# Tuning a minibinder against a crossover junction endodeoxyribonuclease

The target is a crossover junction endodeoxyribonuclease from Gammaproteobacteria.

Target sequence: MMKKIIIGIDPGLTGGIAILGSRNKELIRVEDMPIIPEGGKKKVSGHGLMKIIGGYTRHQVEMVYLEKVGARPGQGVVSMFNFGRSYGAVEAAVSLMGFPLTYVTPQRWKRSAGLMGAHKDASRGKVLDLYPDADVHRKKDNGRADAVLIARYGESA

Starting binder: DDEDEDDEDEDEEDRQLRKRAKKLLARYIEAFEEVDDPVEKAAIVVALVAAIPVILEYVRERRRERQ

Here is the predicted structure of the unmutated complex.
């Protein structure tokens, strides 16, 4: 029987990508969201996404869990713009590879992880409890940690 | 042209890529039409615009790999 993986994605510029084994939920890989400069700004790299997840066939991927964040009238135009740019790049890469894709709200995966109401840094602590060798030790690694938990708890209500 | 089965397999991959791209773009159009809030509509348009170069880049990479 072919071993499958689960992919979790925190889609922001400071987000991340995590790959778990499907059966035992072992952490195989975690990466920062790949970024590339564009005119003095940064954007998600489509090529970088393809390098991280494009080596898997669609039959090896049980599910991609992508964090869903809703647009809000009170958030401001810049926040909405950056969200749309990251989301579009990620959705295109996953869709073209033919991977199955499901969206997970922050509320759902945080509830399953026991992190509702927790500090923004709590994801790193939770990941290190589950995976002591995970490369999420620095404060800048919150996006990596979130991606791991999205993958770990994406299926849970 | 006199193409054999290798060309037929590549044509099938191209057809699947086009199908996936069309389905993705259709989802953005449907979301745009479904959402009433102008800020949310703008976010959907930005996502669509960001998706297009990734789609084109992926298709080019697959064609290059066939050569």
């Amino acid at each position: 029987m072919m071993k499958k993986i689960i992919i979790g994605i925190d889609p922001g510029l400071t987000g991340g990508i995590a790959i778990l084994g499907s059966r035992n939920k072992e952490l195989i890989r975690v990466e920062d969201m790949p970024i590339i400069p564009e005119g003095g700004k940064k954007k998600v790299s489509g090529h970088g996404l393809m390098k991280i997840i494009g080596g898997y066939t669609r039959h090896q991927v049980e599910m991609v869990y992508l964090e869903k964040v809703g647009a809000r009238p009170g958030q401001g135009v810049v926040s909405m713009f950056n969200f749309g740019r990251s989301y579009g790049a990620v959705e295109a890469a996953v869709s073209l590879m033919g991977f199955p894709l499901t969206y997970v709200t922050p509320q759902r995966w945080k509830r399953s992880a026991g992190l509702m109401g927790a500090h923004k840094d709590a994801s790193r602590g939770k990941v290190l409890d589950l995976y002591p060798d995970a490369d999420v030790h620095r404060k800048k690694d919150n996006g990596r940690a979130d991606a791991v938990l999205i993958a770990r708890y994406g299926e849970s209500a | 042209d006199d193409e054999d089965e290798d060309d037929e397999d590549e044509d099938e991959e191209d057809r699947q890529l086009r199908k996936r791209a069309k389905k993705l773009l259709a989802r953005y159009i449907e979301a745009f039409e479904e959402v009433d809030d102008p800020v949310e509509k703008a976010a959907i348009v930005v996502a669509l615009v960001a998706a297009i170069p990734v789609i084109l880049e992926y298709v080019r990479e697959r064609r290059r790999e066939r050569q």

All structures and binding outcomes here come from computer predictions, and none has been measured.

## Trial 1: A42->L, A43->F

This pair is likely a large improvement on the starting design. Binder A43 reaches only target M80, whereas F43 also lies against G70, F83, G84 and Y87. Glycines leave room for a ring and aromatic neighbours suit it, so F43 is the plausible driver, though it is not tested alone. L42 makes no steady contact, but elsewhere binder A21 and E61 pick up target L96 and M50. This variant becomes the current lead.

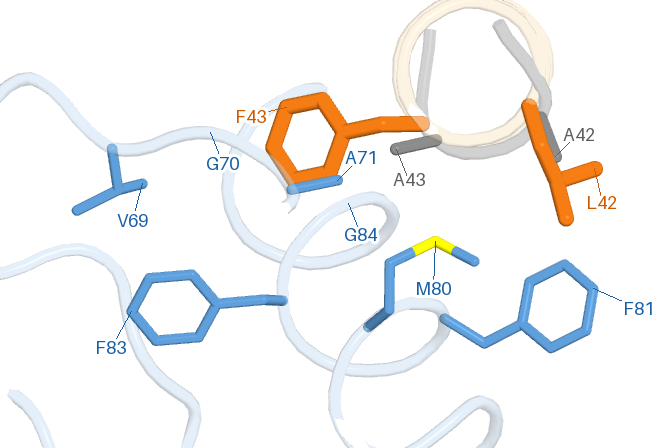
A43->F and A42->L near target G70, M80, F83 and G84, with old side chains gray, new ones orange and target residues blue. Each close-up shows one of several predicted models, with close polar atoms joined by dashes; the discussion ignores those that don't recur across predictions.

## Trial 2: L24->F, E40->P

Per the model, these changes probably impair recognition of the target severely. On helix 1, F24 keeps leucine's contacts with target E91 and A92 and adds S95. On helix 2, P40 sits closer against target A71 than glutamate does. The contacts don't explain the loss, although a bulky ring or a proline could strain the fit. The current lead stays.

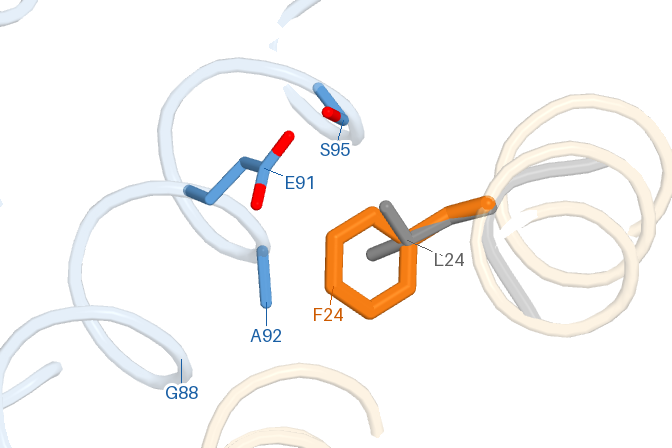
L24->F beside target E91, A92 and S95.

## Trial 3: A21->R, L24->I

One would expect this variant to bind far more weakly than the current lead. Binder A21 normally rests on target L96, and L24 on E91 and A92, but the variant cannot be placed reliably. A long, charged arginine may crowd that hydrophobic spot, or isoleucine may be the wrong shape. Neither change is kept.

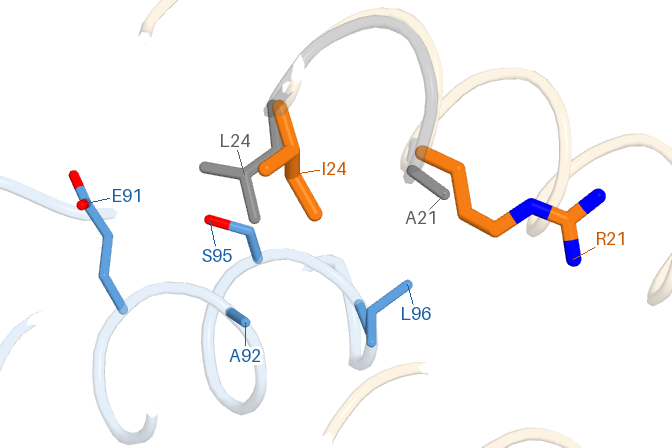
L24->I and A21->R near target E91, A92, S95 and L96.

## Trial 4: R20->K, L42->R, A50->K, A51->K

With these changes, the complex is predicted to form much less readily. No trustworthy pose emerges, and all are dropped. In the current lead, binder R20 hydrogen-bonds to the backbone of target L96, while L42 has no steady partner. A50 and A51 face the target helix around R85 and G88, where lysines would plausibly be too long and bring positive charge close to R85.

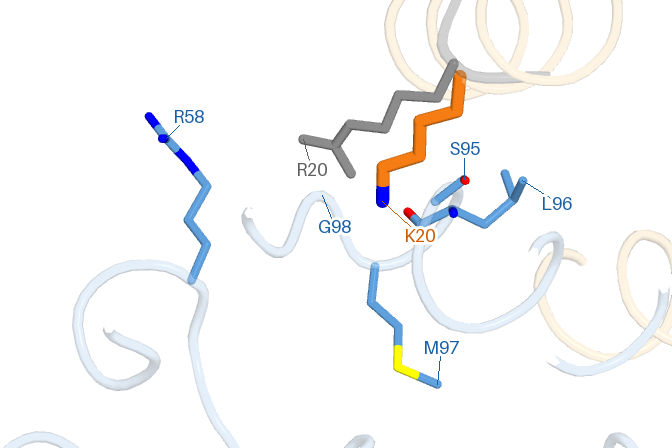
R20->K near target R58, L96 and G98, with the variant laid onto the earlier design's pose.

## Trial 5: E40->D, E61->F

This pair is likely a major setback. Binder E40 only grazes target A71 and E61 lies against M50, yet the variant has no dependable placement. Those modest contacts don't account for so large an effect, and the current lead stands.

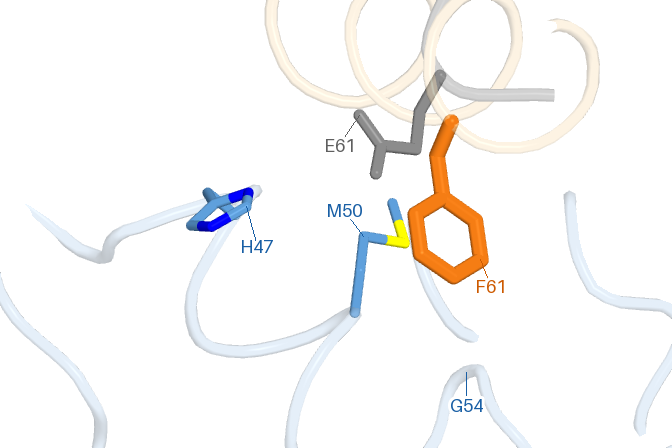
E61->F near target H47 and M50.

## Trial 6: A21->V, V54->E

The model suggests these changes greatly impair recognition. Binder V54 nestles among target G46, A89, A92 and A93. E54 gains a hydrogen bond to the G46 backbone but loses A93, and burying a charge among such small, nonpolar residues probably costs more than the bond repays. V21 only brushes target L96, while binder L17 loses L96 and E57 loses its hold on H47 and M50. Both changes are discarded.

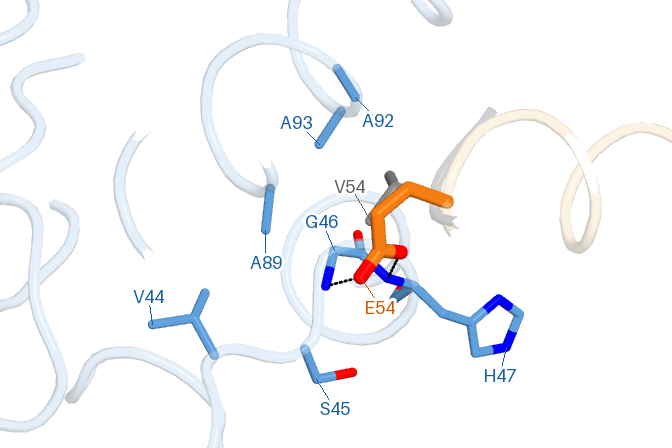
V54->E among target G46, A89, A92 and A93.

## Trial 7: L24->T, V39->T, E57->V, E61->D

Expect much weaker binding than with the current lead. The pose is too uncertain to read, and nothing carries forward. The changes disturb binder L24 on target E91 and A92, V39 near A71, E57 with its hydrogen bond to the H47 backbone, and E61 on M50. Threonine and valine also favor helices less than leucine and glutamate, which may contribute.

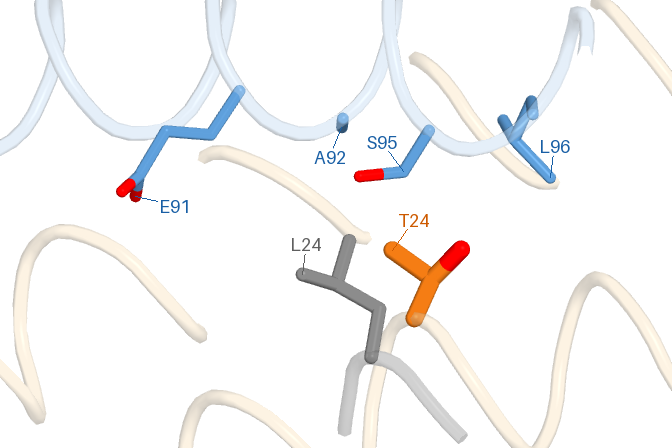
L24->T near target E91, A92 and S95.

## Trial 8: L17->F, E57->V

Upon these changes, the modelled complex forms far less readily. Binder L17 normally meets target L96, and E57 lies along G46, H47 and M50. Valine cannot supply a side-chain hydrogen bond, and both variants carrying V57 lack a reliable pose, but F17 could also be responsible here. The current lead is unchanged.

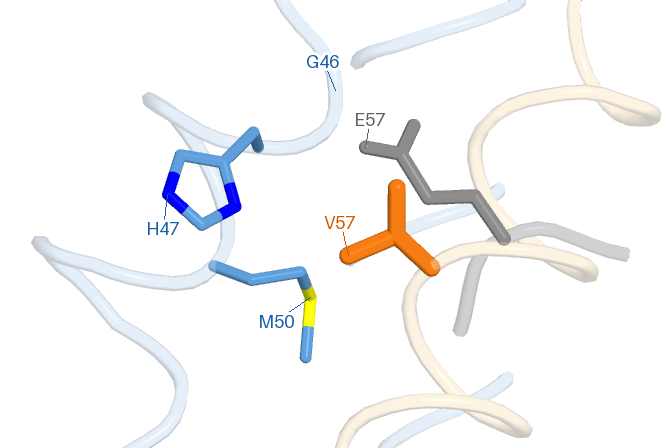
E57->V beside target G46, H47 and M50.

## Trial 9: L48->M, P53->E

This pair is likely an improvement. Binder P53 has no steady contact, whereas E53 just reaches target K43 and R85, whose positive charges suit it. Removing a proline from the middle of helix 2 may also steady the helix. Position 48 stays off the target with either residue. Elsewhere, binder R20 gains target S95, while A21, V54 and E57 lose L96, A93 and M50 respectively. Both changes enter the current lead.

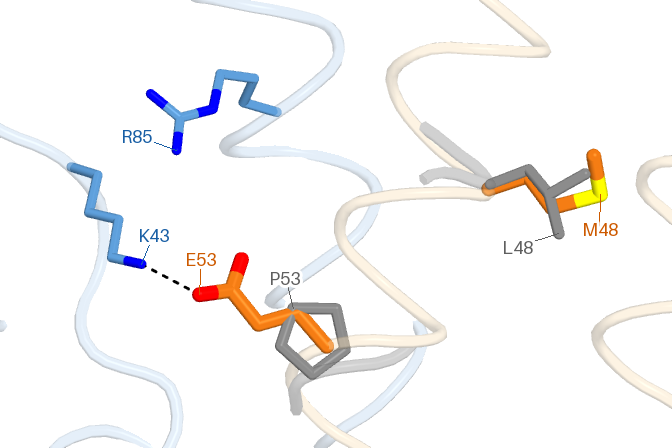
P53->E and L48->M, with target K43 and R85.

## Trial 10: V46->I, E53->L

Per the model, these changes probably leave recognition intact. Binder I46 covers target F81, G84 and R85 just as valine does, while L53 gives up the light touch on K43 and R85. Binder R27 also loses a hydrogen bond to target Y103, and F43 loses M80. The glutamate therefore looks dispensable here, unless I46 compensates. The current lead stays.

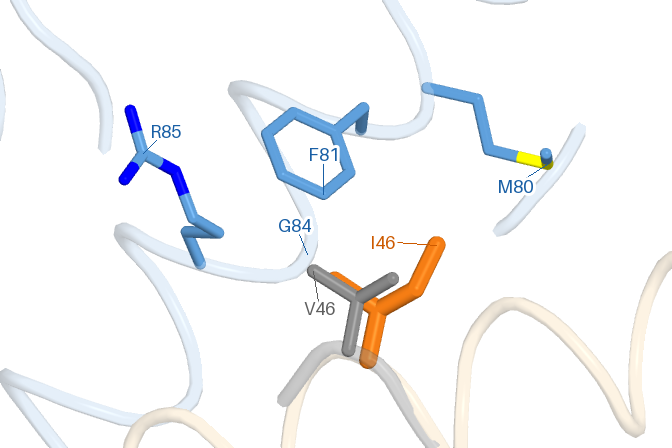
V46->I against target F81, G84 and R85.

## Trial 11: E13->K, V46->I, V59->L, E61->Q

One would expect this variant to bind more tightly than the current lead. Binder E61 only skims target H47, while Q61, whose amide can both donate and accept, hydrogen-bonds to it. I46 again keeps valine's partners, and K13 and L59, like the residues they replace, make no steady contact. No single change can be credited, and all are carried forward.

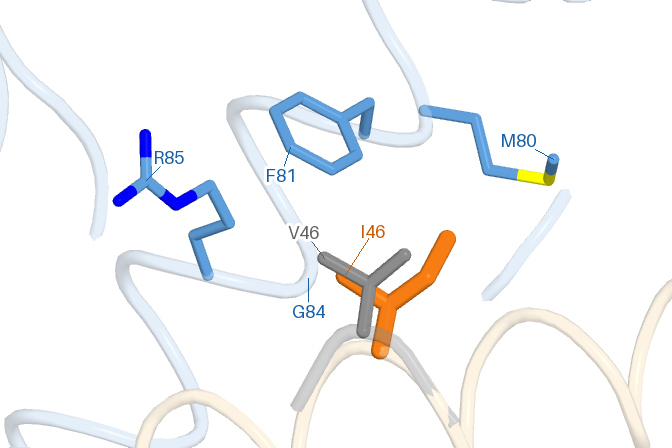
V46->I with target M80, F81, G84 and R85.

## Trial 12: R20->L, Y58->L

With this pair, the complex is predicted to form less readily. Binder L20 still touches target L96 and G98 but loses S95 and the hydrogen bond to the L96 backbone. Arginine's reach and bonding may thus outweigh its nearness to the like-charged target R58. Binder L58 retains tyrosine's partners, M50 and L96, though with a smaller side chain. Neither is kept.

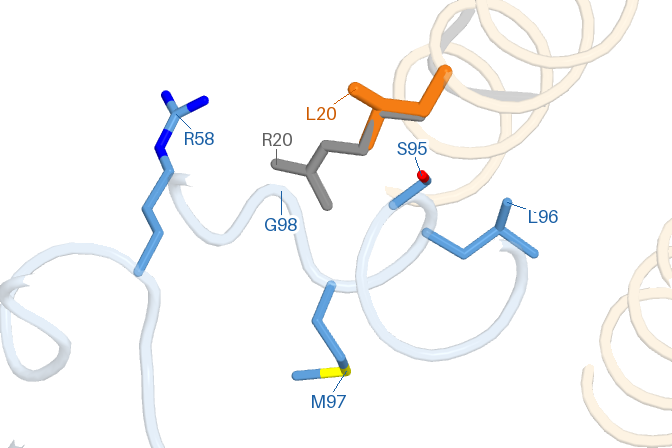
R20->L near target R58, S95, L96 and G98.

## Trial 13: L42->A, A50->H, A51->N, E53->D

This set is likely a large setback. It yields no credible pose and is dropped. In the current lead, binder L42 now rests on target M80, E53 forms a salt bridge with R85, and A50 and A51 sit against G88. Shortening L42 and E53 may break their contacts, and as in trial 4, larger residues at 50 and 51 may hold the helices apart.

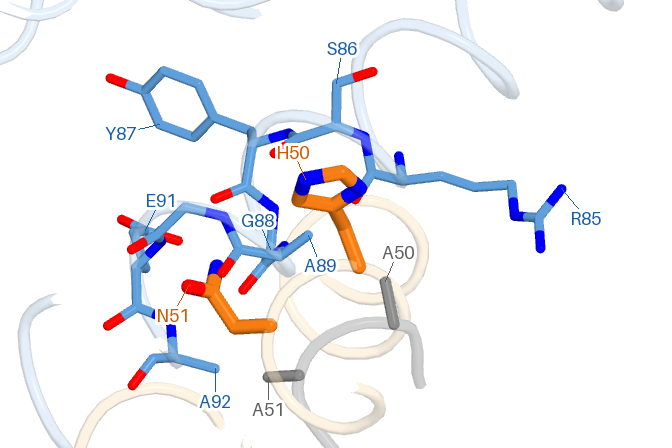
A50->H and A51->N near target R85 and G88, with the variant laid onto the earlier design's pose.

## Trial 14: L17->I, Q61->E

The model indicates that recognition is probably about unchanged. Binder I17 touches target L96 more lightly than leucine does, and E61 trades the hydrogen bond to H47 for a glancing contact. Both contacts seem forgiving of conservative swaps. The current lead remains.

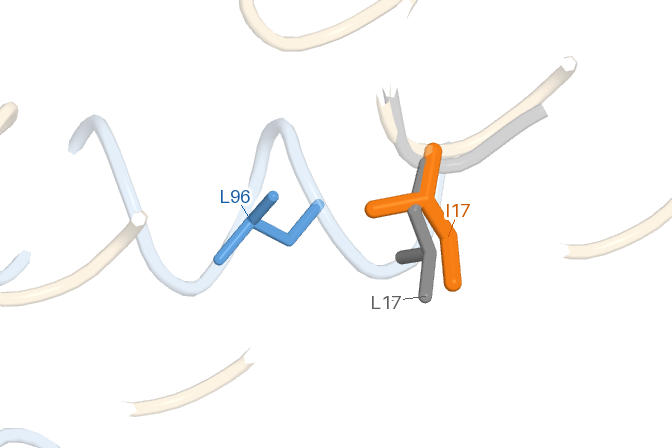
L17->I beside target L96.

## Trial 15: V39->G, Q61->E

This variant would be expected to bind about as tightly as the current lead. Valine or glycine, binder position 39 only grazes target A71 and M80. The hydrogen bond to H47 again disappears at no evident cost, so Q61 alone probably does not explain trial 11. Neither change is adopted.

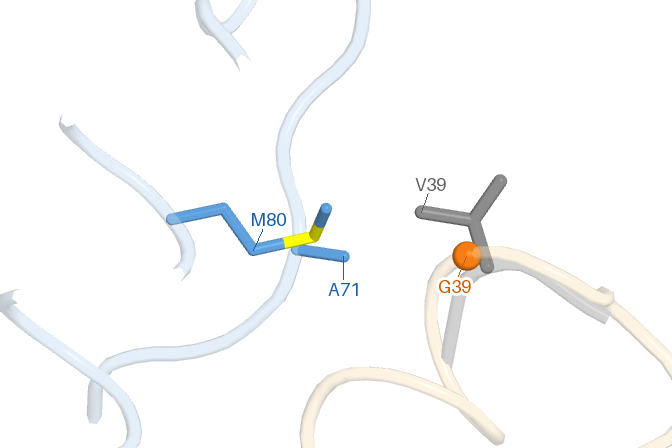
V39->G near target A71 and M80.

## Trial 16: R20->F, Y28->R

Upon these changes, the predicted complex forms much less readily. The variant has no reliable placement and is set aside. F20 cannot replace arginine's hydrogen bond to the target L96 backbone. Binder Y28 both lies against and hydrogen-bonds to target E91, and although arginine could pair with that glutamate in principle, nothing here shows it doing so.

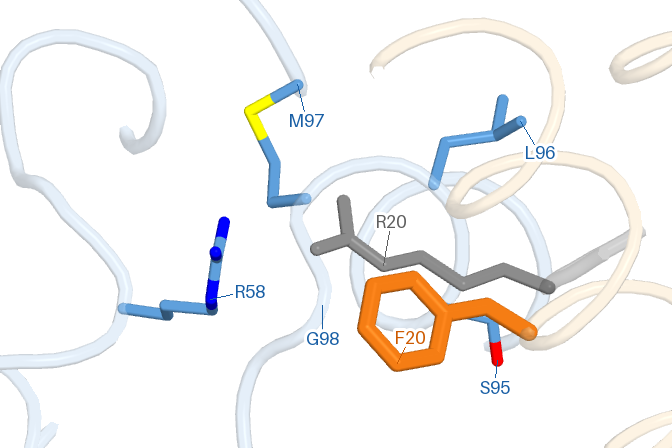
R20->F near target R58, S95, L96 and G98.

## Trial 17: R20->F, L24->T, E53->F, E57->N

This combination is likely a severe setback. No convincing pose appears, and the current lead holds. The changes remove binder R20's hydrogen bond to target L96 and E53's salt bridge with R85, shrink the side chain covering E91, A92 and S95, and alter a light contact with H47. The blame cannot be divided.

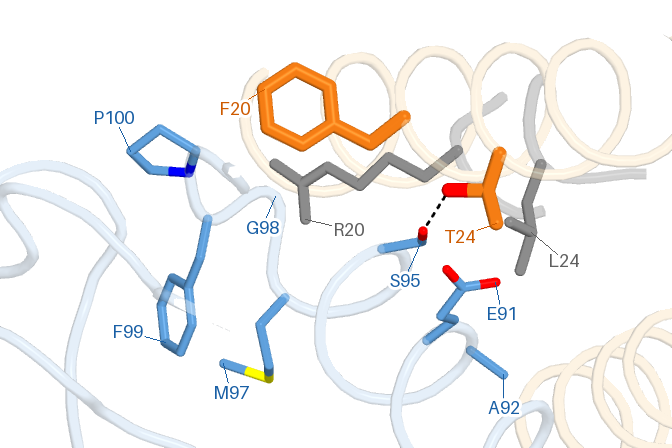
R20->F and L24->T near target E91, A92, S95 and G98.

## Trial 18: L24->W, Q61->S

Per the model, this pair probably impairs recognition greatly. Binder W24 keeps target E91 and S95 but trades A92 for L101, while S61 only brushes H47. Losing that hydrogen bond is tolerated in trials 14 and 15, so tryptophan is the likelier cause, perhaps fitting leucine's place poorly. Both are rejected.

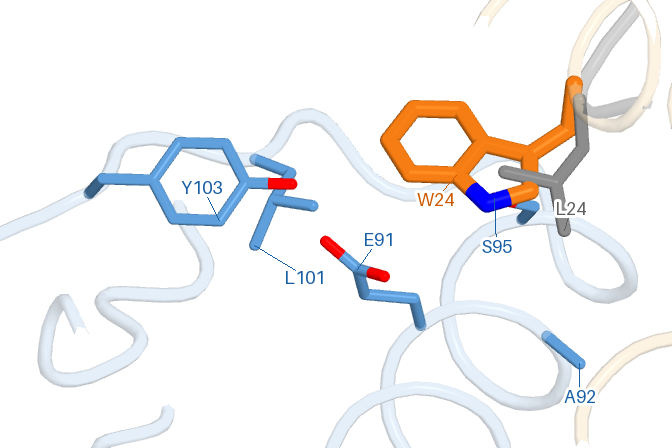
L24->W among target E91, A92, S95 and L101.

## Trial 19: F43->H, E53->M

One would expect weaker binding than with the current lead. Binder F43 spreads across target V69, G70, A71, F83, G84 and Y87, whereas the smaller, more polar H43 keeps only F83. M53 loses the salt bridge with R85. Since trial 10 tolerates an uncharged residue at 53, the shrunken ring contact is the more probable cause. Neither change is kept.

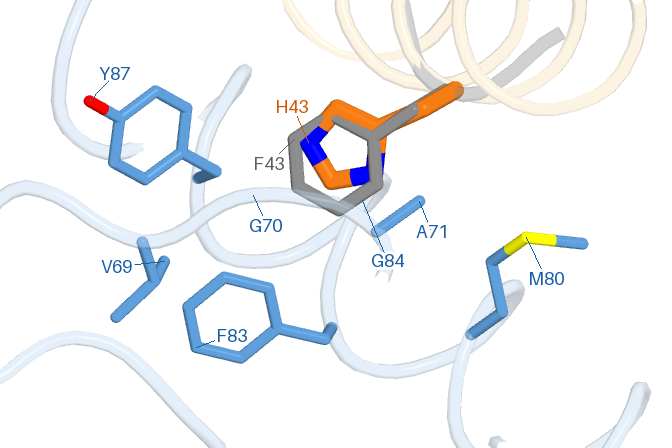
F43->H near target V69, G70, F83 and Y87.

## The resulting design

The best design comes from trial 11 and carries E13->K, A42->L, A43->F, V46->I, L48->M, P53->E, V59->L and E61->Q. It has a confidently modelled interface and is predicted to bind far better than the start.

Final sequence: DDEDEDDEDEDEKDRQLRKRAKKLLARYIEAFEEVDDPVEKLFIVIAMVAAIEVILEYLRQRRRERQ

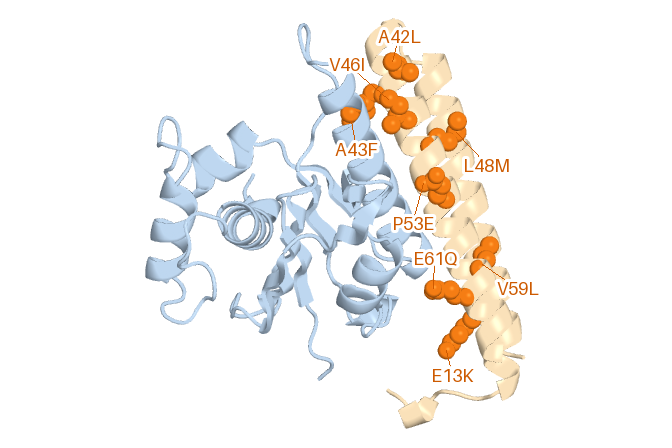
The whole final complex, with the target pale blue, the binder pale orange and side chains that differ from the start as orange spheres.

## What this target wants

These preferences are inferred from changes made in groups. On binder helix 2, the predictions favor a large hydrophobic ring at 43, covering target V69 to A71, F83, G84 and Y87. They favor valine or isoleucine at 46 against target F81, alanines at 50 and 51 against G88, and a compact nonpolar residue at 54 against A89 and A92. Binder L42, I55 and Y58 extend the packing over target M80, L96 and M50. Glutamate at 53 suits target R85 and glutamine at 61 suits H47, but neither appears essential.

On helix 1, they favor arginine at 20 for the target L96 backbone, leucine at 24 against E91, A92 and S95, tyrosine at 28 for E91, and leucine or isoleucine at 17 for L96.

The predictions argue against bulk at binder positions 50 and 51, charge at 54, valine at 57, and replacing R20, L24 or F43. A new hydrogen bond or extra contact need not help if it spoils the close fit between the helices.